A nanobody against a pepper GDSL esterase/lipase

A phenylalanine at the end of a helix marked the site that a nanobody (VHH) covered on the GDSL esterase/lipase At5g03980-like protein of Capsicum annuum. Around it lay aliphatic and acidic side chains from neighbouring helices, bordered by largely polar loops. The structures and binding outcomes described here were all computed predictions and were not measured.

Target sequence: MCVFFLTALESGLPLVSPYKDRKANFSHGANFAVSGATALSAEFLTKKNIAMSSTNSSLSVQLGWMSSLFKSNYLPEKLKKSLFLVREIGGNEFNYGLTQGKTIEELRKMVSDAVQTITHGVKKVIGFGATRIAIPGNLPIGCIPDMLTQFLTNNSNVYDEYHCLKDLNNFATFYNHHLQQAIDELKKIYPNVTLIYGDYYNAFLWLLKNSVSLGFDKNSLLKACG

Starting nanobody: QVQLVESGGGLVQTGGSLRLSCAASGRTFSLKYMGWFRQAPGKEREFVSSIILSNGRTFYANSVKGRFTISRDNAKNTVYLQMNSLKAEDTAVYYCAAALGYLYSPNNEDYYDYWGQGTQVTVSS

Predicted starting complex, target first:
Amino acid sequence: MCVFFLTALESGLPLVSPYKDRKANFSHGANFAVSGATALSAEFLTKKNIAMSSTNSSLSVQLGWMSSLFKSNYLPEKLKKSLFLVREIGGNEFNYGLTQGKTIEELRKMVSDAVQTITHGVKKVIGFGATRIAIPGNLPIGCIPDMLTQFLTNNSNVYDEYHCLKDLNNFATFYNHHLQQAIDELKKIYPNVTLIYGDYYNAFLWLLKNSVSLGFDKNSLLKACG
Amino acid sequence: QVQLVESGGGLVQTGGSLRLSCAASGRTFSLKYMGWFRQAPGKEREFVSSIILSNGRTFYANSVKGRFTISRDNAKNTVYLQMNSLKAEDTAVYYCAAALGYLYSPNNEDYYDYWGQGTQVTVSS
Repeated sequence: MCVFFLTALESGLPLVSPYKDRKANFSHGANFAVSGATALSAEFLTKKNIAMSSTNSSLSVQLGWMSSLFKSNYLPEKLKKSLFLVREIGGNEFNYGLTQGKTIEELRKMVSDAVQTITHGVKKVIGFGATRIAIPGNLPIGCIPDMLTQFLTNNSNVYDEYHCLKDLNNFATFYNHHLQQAIDELKKIYPNVTLIYGDYYNAFLWLLKNSVSLGFDKNSLLKACG
Repeated sequence: QVQLVESGGGLVQTGGSLRLSCAASGRTFSLKYMGWFRQAPGKEREFVSSIILSNGRTFYANSVKGRFTISRDNAKNTVYLQMNSLKAEDTAVYYCAAALGYLYSPNNEDYYDYWGQGTQVTVSS
């Protein structure tokens, strides 16, 4: 789960430094990701009886760090040329809820709030001067090794033909549908901003189906954010 | 791998109480949920109650809320169902069930991996 931006996609560029490393050089962009971060605030999740496992960092906290960085170091023209990636915000709170005994129906009721929080964050990024924003959808979480382990069952009927948990994948598509609708509305409000929904759900399924023929380790597909 | 043995069933009058027990044996450290389902004659098996073994969170069917209480004793690998204010419609075979993984639908029997043989509960007037 992460939010970050890239100032350039040139050959040979170094990895983007974490923002919490105050001594790092941020001229090529910054990574505001925190492992276990959520779109919904810690206060909201506590109200829903969902405990965060490792951090209370939310999208609003990450946007605050981003605002501080931009005020001190970036010209507006550079931000117009930058690609902003708002990736997998709104996934961790559902994973926290699922492993703490929330039902999938309880989590469906939180989807609108999570999507609204993401769209609010996108509007703030546009307000900083961003004109190029990519917003990936959720992965097919029923296929992720961690989820397969946590929701293990002997009943083959709960798995699809690719050995993925059907109901978790249905939840991910429910979330992705709401996110896509929200992005379509943002495109109407900001016609001069390039807003792209990233179909990471289907991209991940394609990689999973073809991983042996491509020589990838399935576990390596899950290392996008820490 | 895991065996479940129910006990405590029997005949009771309306308004009475029974306490069911389910003892788990084998590789019990791998279990995440234990619970109870029931099947009345001519009806489909239905969810009664379940409990998360790690944190004690409980789930109940609407028909039994306020009357039934599920509890656990992790040291004994045993789950209990205290049934109070029993009604004729509570007459059924009660099955203990256990799940290897977390459940996002604890009322769905398809996600429970192990089942006991069942114990009869009969509520008479």

Residues are numbered sequentially along each chain, not by an antibody scheme. In the starting model, the binder's Tyr102 and Tyr104, both in CDR3, lay against that phenylalanine, Phe151. Other CDR3 residues followed the target loop from Leu152 to Asn155, while CDR2 reached the loop around the target's Gly101. Each design was made from the best one so far, the incumbent, and compared with it.

The first design combined R57K in CDR2 with Y104F in CDR3 and was expected to be a stronger binder. Phe104 kept the tyrosine's backbone hydrogen bond to the target's Ile104 and its contacts with Ile104, Phe151, Asp167 and Leu168, and it also reached Leu98. A ring without a hydroxyl plausibly suited this mostly nonpolar patch. Lys57 rested against the target's Gly101 but gave up the arginine's hydrogen bond to that backbone and its salt bridge to Glu106. This comparison could not apportion the credit, and both changes were carried forward.

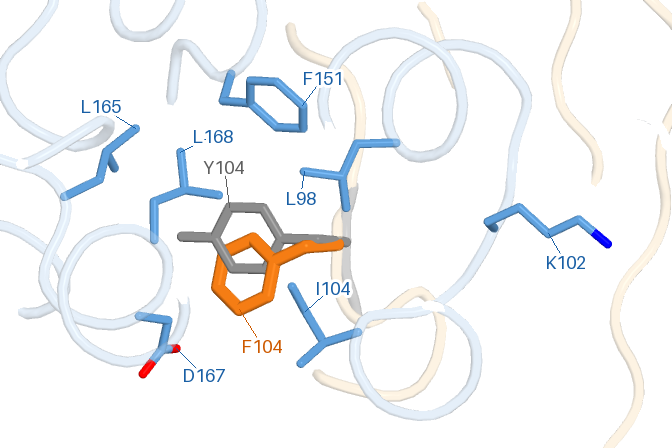
Y104F among target residues including Leu98, Ile104, Phe151 and Leu168, with the old side chain gray, the new one orange and the target's residues blue. These views use one predicted model apiece and draw its polar contacts as dashes; the description keeps to bonds found in a majority of the models.

D113Y, near the end of CDR3, was predicted to be strongly deleterious. Asp113 had lain against the target's Thr153 and Asn154, hydrogen bonding to the threonine and to the asparagine's backbone. With tyrosine, the binder could not be placed reliably on the target. The large ring probably could not reproduce the close polar contacts of a short carboxylate.

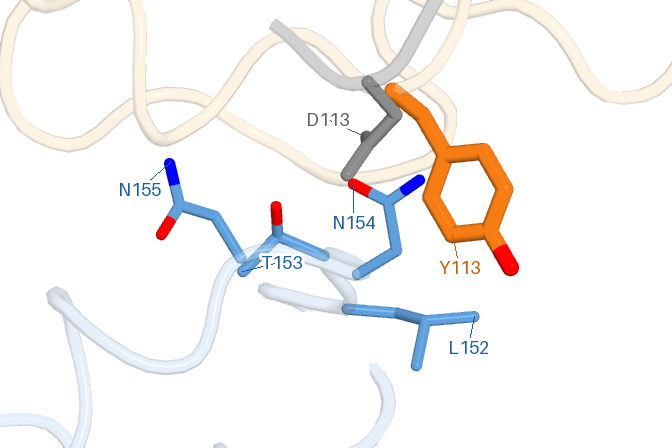
D113Y beside the target's Leu152, Thr153, Asn154 and Asn155.

The CDR3 change S105R was disfavored by the calculation. Serine had only grazed the target's Ile104, whereas arginine lay against it and formed salt bridges with Glu105 and Asp167. These added contacts did not explain the result, although the cost of desolvating and ordering a long, charged side chain may have outweighed them. Serine stayed.

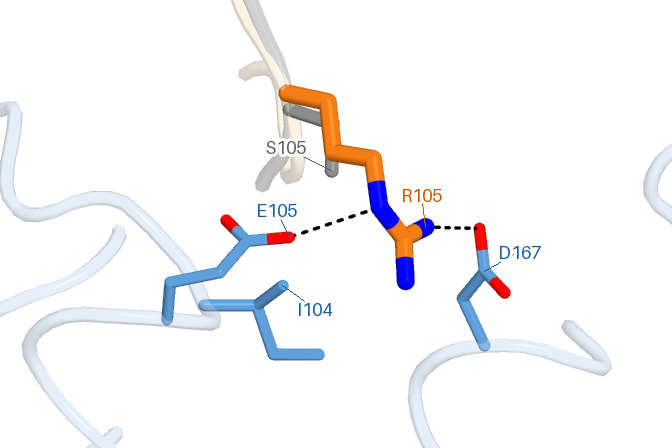
S105R with the target's Ile104, Glu105 and Asp167.

A design carrying D113Q was expected to be a much weaker binder, and it yielded no dependable model of the complex. Glutamine can form hydrogen bonds, but it is uncharged and a methylene longer than aspartate. Taken with the tyrosine result, this suggested that the target's Thr153 and Asn154 called for aspartate's reach, its charge or both.

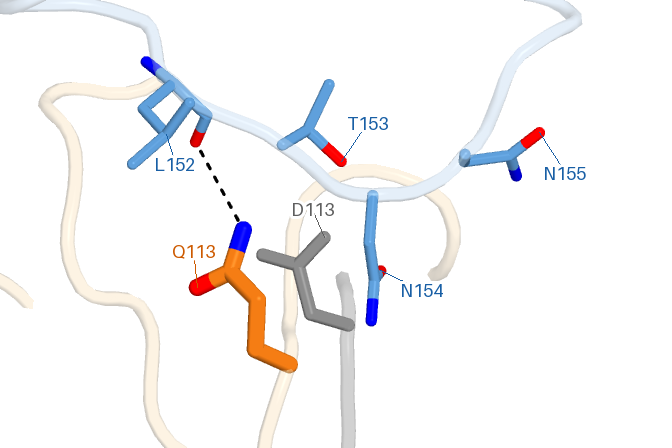
D113Q next to the target loop from Leu152 to Asn155.

G101S, in CDR3, was strongly disfavored. The binder's Gly101 had made a main-chain hydrogen bond with the backbone of the target's Leu152, and with serine the calculation found no convincing bound arrangement. Glycine allows backbones to approach closely and adopts conformations that are costly for other residues. Either property could explain why so small an addition mattered.

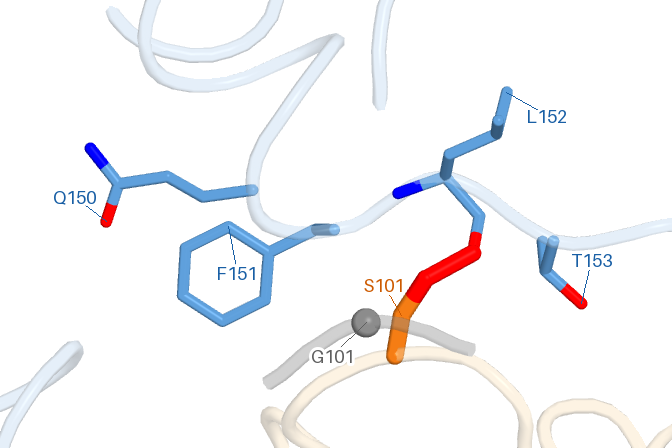
G101S in the binder, with the target's Gln150, Phe151, Leu152 and Thr153.

In CDR2, K57L was predicted to be neutral. Leucine kept the contact with the target's Gly101 and removed a positive charge from beside the target's Lys102, while elsewhere the binder's Tyr102 lost touch with Thr99. Relief of repulsion may have balanced that loss, or both effects may have been small. The incumbent kept its lysine.

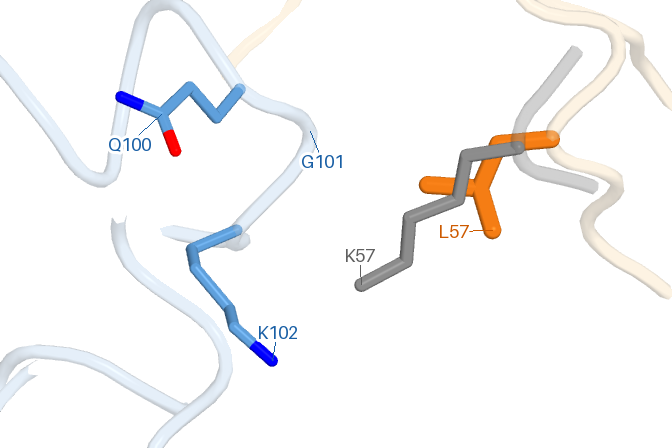
K57L near the target's Gln100, Gly101 and Lys102.

G101Y put an aromatic ring in place of the CDR3 glycine and was expected to give a far weaker binder. No trustworthy complex emerged, so the fate of the backbone bond to the target's Leu152 could not be read. A position that rejected serine probably had no room for tyrosine, or needed a backbone shape that neither could readily adopt.

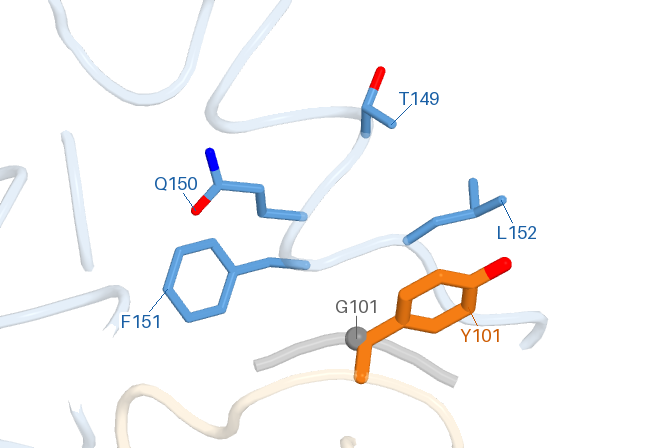
G101Y in the binder alongside target residues Thr149 to Leu152.

The calculation was indifferent to Y111L in CDR3. Tyr111 had touched the target's Thr153 and Val158 and hydrogen bonded to Asp167, and leucine retained only the Val158 contact. Elsewhere, the binder's Phe104 lost its backbone bond to Ile104 and its Pro106 left Thr103, while Lys57 was no longer close to the like charge of the target's Lys102. The contacts did not readily explain why these losses cost so little, but the tyrosine's hydrogen bond appeared dispensable. The change was not adopted.

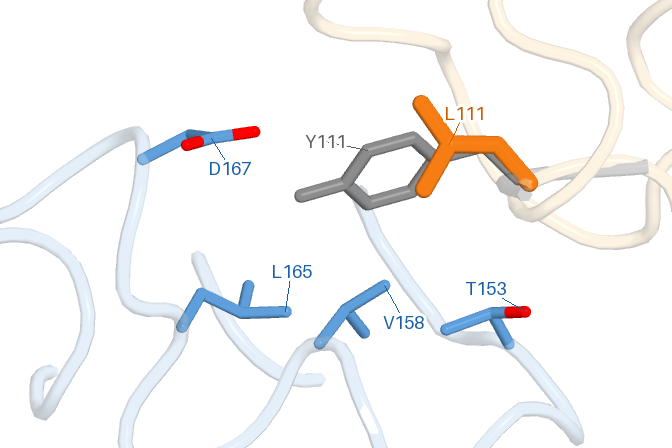
Y111L with the target's Thr153, Val158, Leu165 and Asp167.

G101W was predicted to be severely deleterious. With the largest side chain where the binder's glycine had met the backbone of Leu152, the binding mode again became uncertain. Serine, tyrosine and tryptophan differ widely in size and polarity, so their shared outcome pointed to a need for glycine itself.

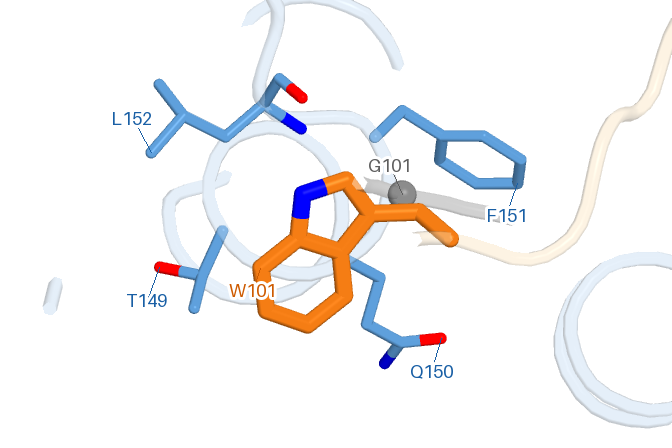
G101W in the binder, with the target's Thr149, Gln150, Phe151 and Leu152.

The CDR3 change D110N was expected to leave binding about the same. Both aspartate and asparagine hydrogen bonded to the target's Asn155 through the binder's main chain. Such a bond needs no particular side chain, which probably explained why an amide of similar shape could replace the charge. The incumbent stood.

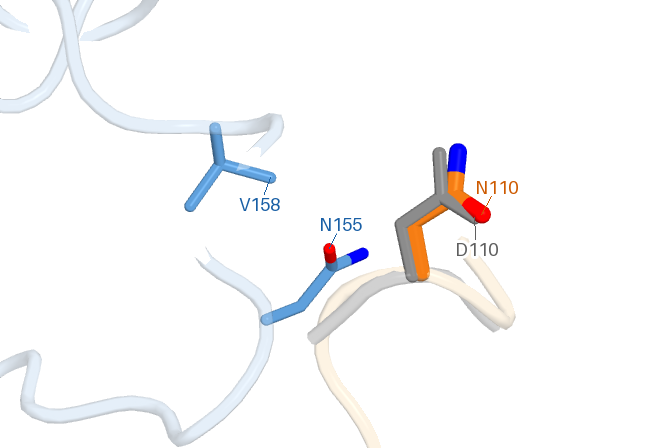
D110N near the target's Asn155 and Val158.

I52A shortened a CDR2 side chain and was favored by the calculation. Ile52 had only brushed the target's Gln100 and Gly101, and alanine made no persistent contact at all. The binder's Phe59 also parted from the target's Gly101, and its Tyr102 from Thr99. The contacts therefore did not account for the gain, though removing a branched side chain may have let the binder's loops settle more comfortably. This design became the incumbent.

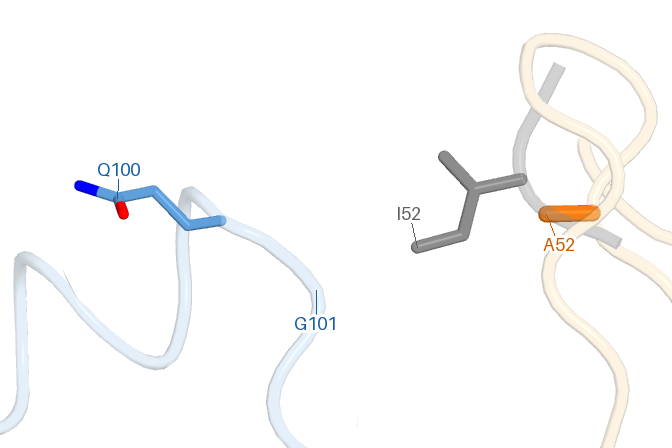
I52A opposite the target's Gln100 and Gly101.

K57R, which restored the original CDR2 residue, was predicted to be beneficial and was carried forward. In the Ala52 incumbent, Lys57 already hydrogen bonded to the backbone of the target's Gly101. Arginine kept that bond and, though still near the like-charged Lys102, added a salt bridge to Glu106. Its broad guanidinium group seemed able to serve both partners, as neither lysine nor leucine had. The result also implied that Y104F had supplied the gain in the first design, although position 52 had changed in between.

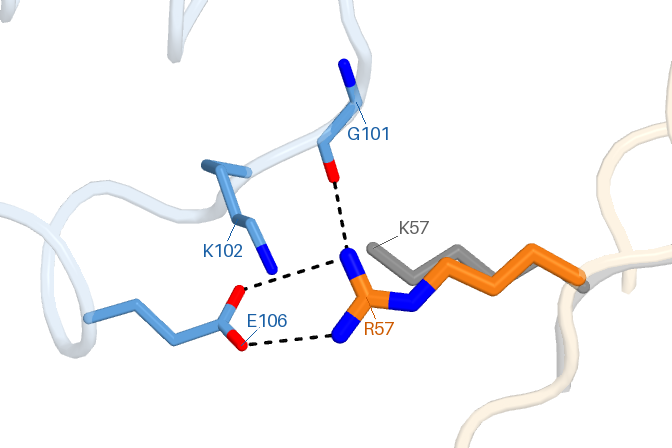
K57R with the target's Gly101, Lys102 and Glu106.

A design pairing G101L with Y111H, both in CDR3, was heavily disfavored by the calculation. In the incumbent, the glycine bonded to the target's Leu152 and the tyrosine met Thr153, Val158 and Asp167, but the new model was too uncertain for contacts to be assigned. Earlier results made loss of the glycine the likelier cause. Histidine was not tried alone, so its effect remained unknown.

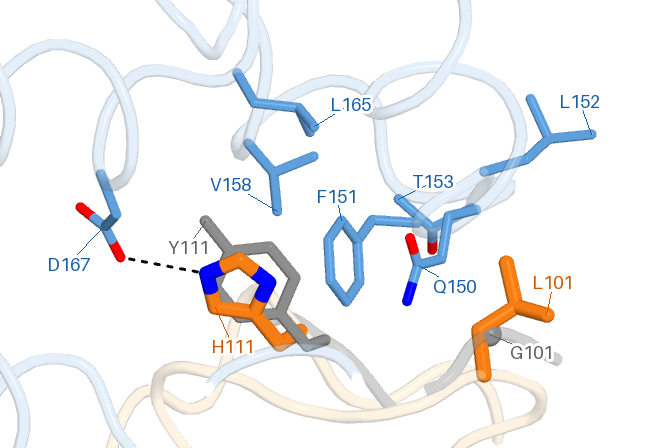
Y111H and G101L with target residues including Phe151, Leu152, Val158 and Asp167.

With F104V in CDR3, the nanobody was expected to be a much weaker binder. Valine still touched the target's Ile104, Phe151 and Leu168, but the contact with Asp167 and the backbone hydrogen bond to Ile104 were gone. The binder's Tyr111 also left Thr153, while its Tyr102 regained Thr99. Hydrophobicity alone seemed insufficient here. A short, branched side chain probably could not fill the space or position the main chain as either aromatic ring had.

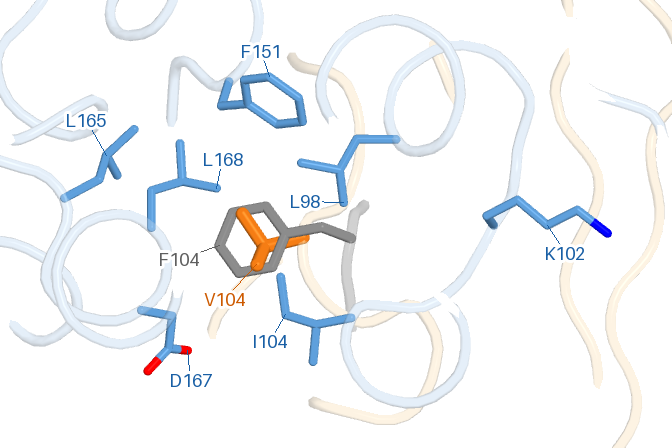
F104V among target residues including Ile104, Phe151, Asp167 and Leu168.

Y102M, in the same loop, was predicted to be neutral and was not retained. Methionine preserved the backbone hydrogen bond to the target's Gln150 and the contact with Phe151, although it no longer packed against Gln150. A flexible nonpolar chain apparently covered Phe151 about as well as a ring did from this position.

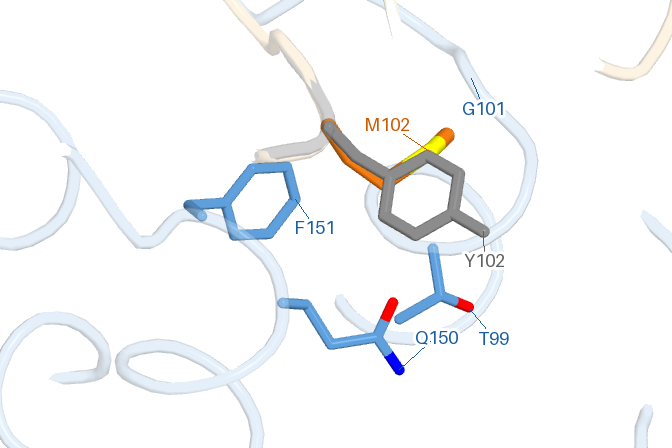
Y102M with the target's Thr99, Gly101, Gln150 and Phe151.

The CDR3 changes Y102W and D110T were together disfavored by the calculation. Trp102 kept the tyrosine's contacts with the target's Gln150 and Phe151, and Thr110 kept the main-chain bond to Asn155. The visible loss lay elsewhere, between the binder's Tyr111 and the target's Thr153. The larger ring or the branched threonine may have shifted the loop, but the blame could not be assigned, and neither change was kept.

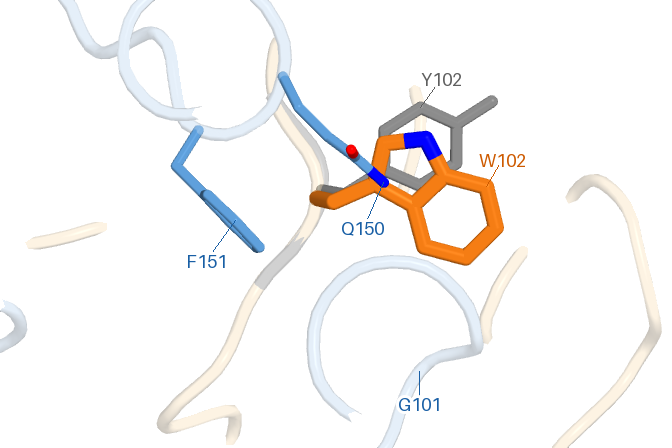
Y102W beside the target's Gly101, Gln150 and Phe151.

The best design overall was the one obtained on restoring Arg57. It differed from the start only by I52A and Y104F, yet it was expected to be a much stronger binder, and its interface was modelled with confidence.

Final nanobody: QVQLVESGGGLVQTGGSLRLSCAASGRTFSLKYMGWFRQAPGKEREFVSSIALSNGRTFYANSVKGRFTISRDNAKNTVYLQMNSLKAEDTAVYYCAAALGYLFSPNNEDYYDYWGQGTQVTVSS

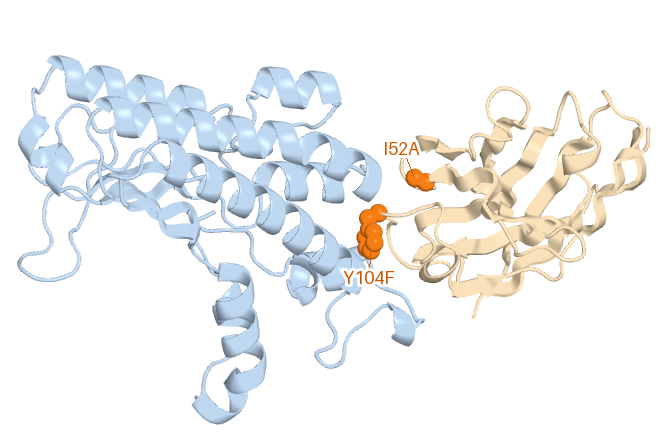
The whole final complex, with the target pale blue, the binder pale orange and the side chains changed by I52A and Y104F as orange spheres.

Against this target, the predictions favored a CDR3 that paired its backbone with the target's Ile104, Gln150 and Leu152 and set an aromatic ring, preferably phenylalanine, at binder position 104 among Ile104, Phe151 and Leu168. They strongly favored keeping the binder's Gly101 against Leu152 and its Asp113 against Thr153 and Asn154. In CDR2, they preferred arginine at 57, spanning the target's Gly101 backbone and Glu106, and a small alanine at 52. Binder positions 102, 110 and 111 were more permissive, accepting methionine, asparagine and leucine respectively, though without gain. The changes to avoid, by these predictions, were adding a side chain at binder position 101, putting a longer, uncharged residue at 113, shrinking 104 to valine, placing arginine at 105 despite its salt bridges, and combining tryptophan at 102 with threonine at 110.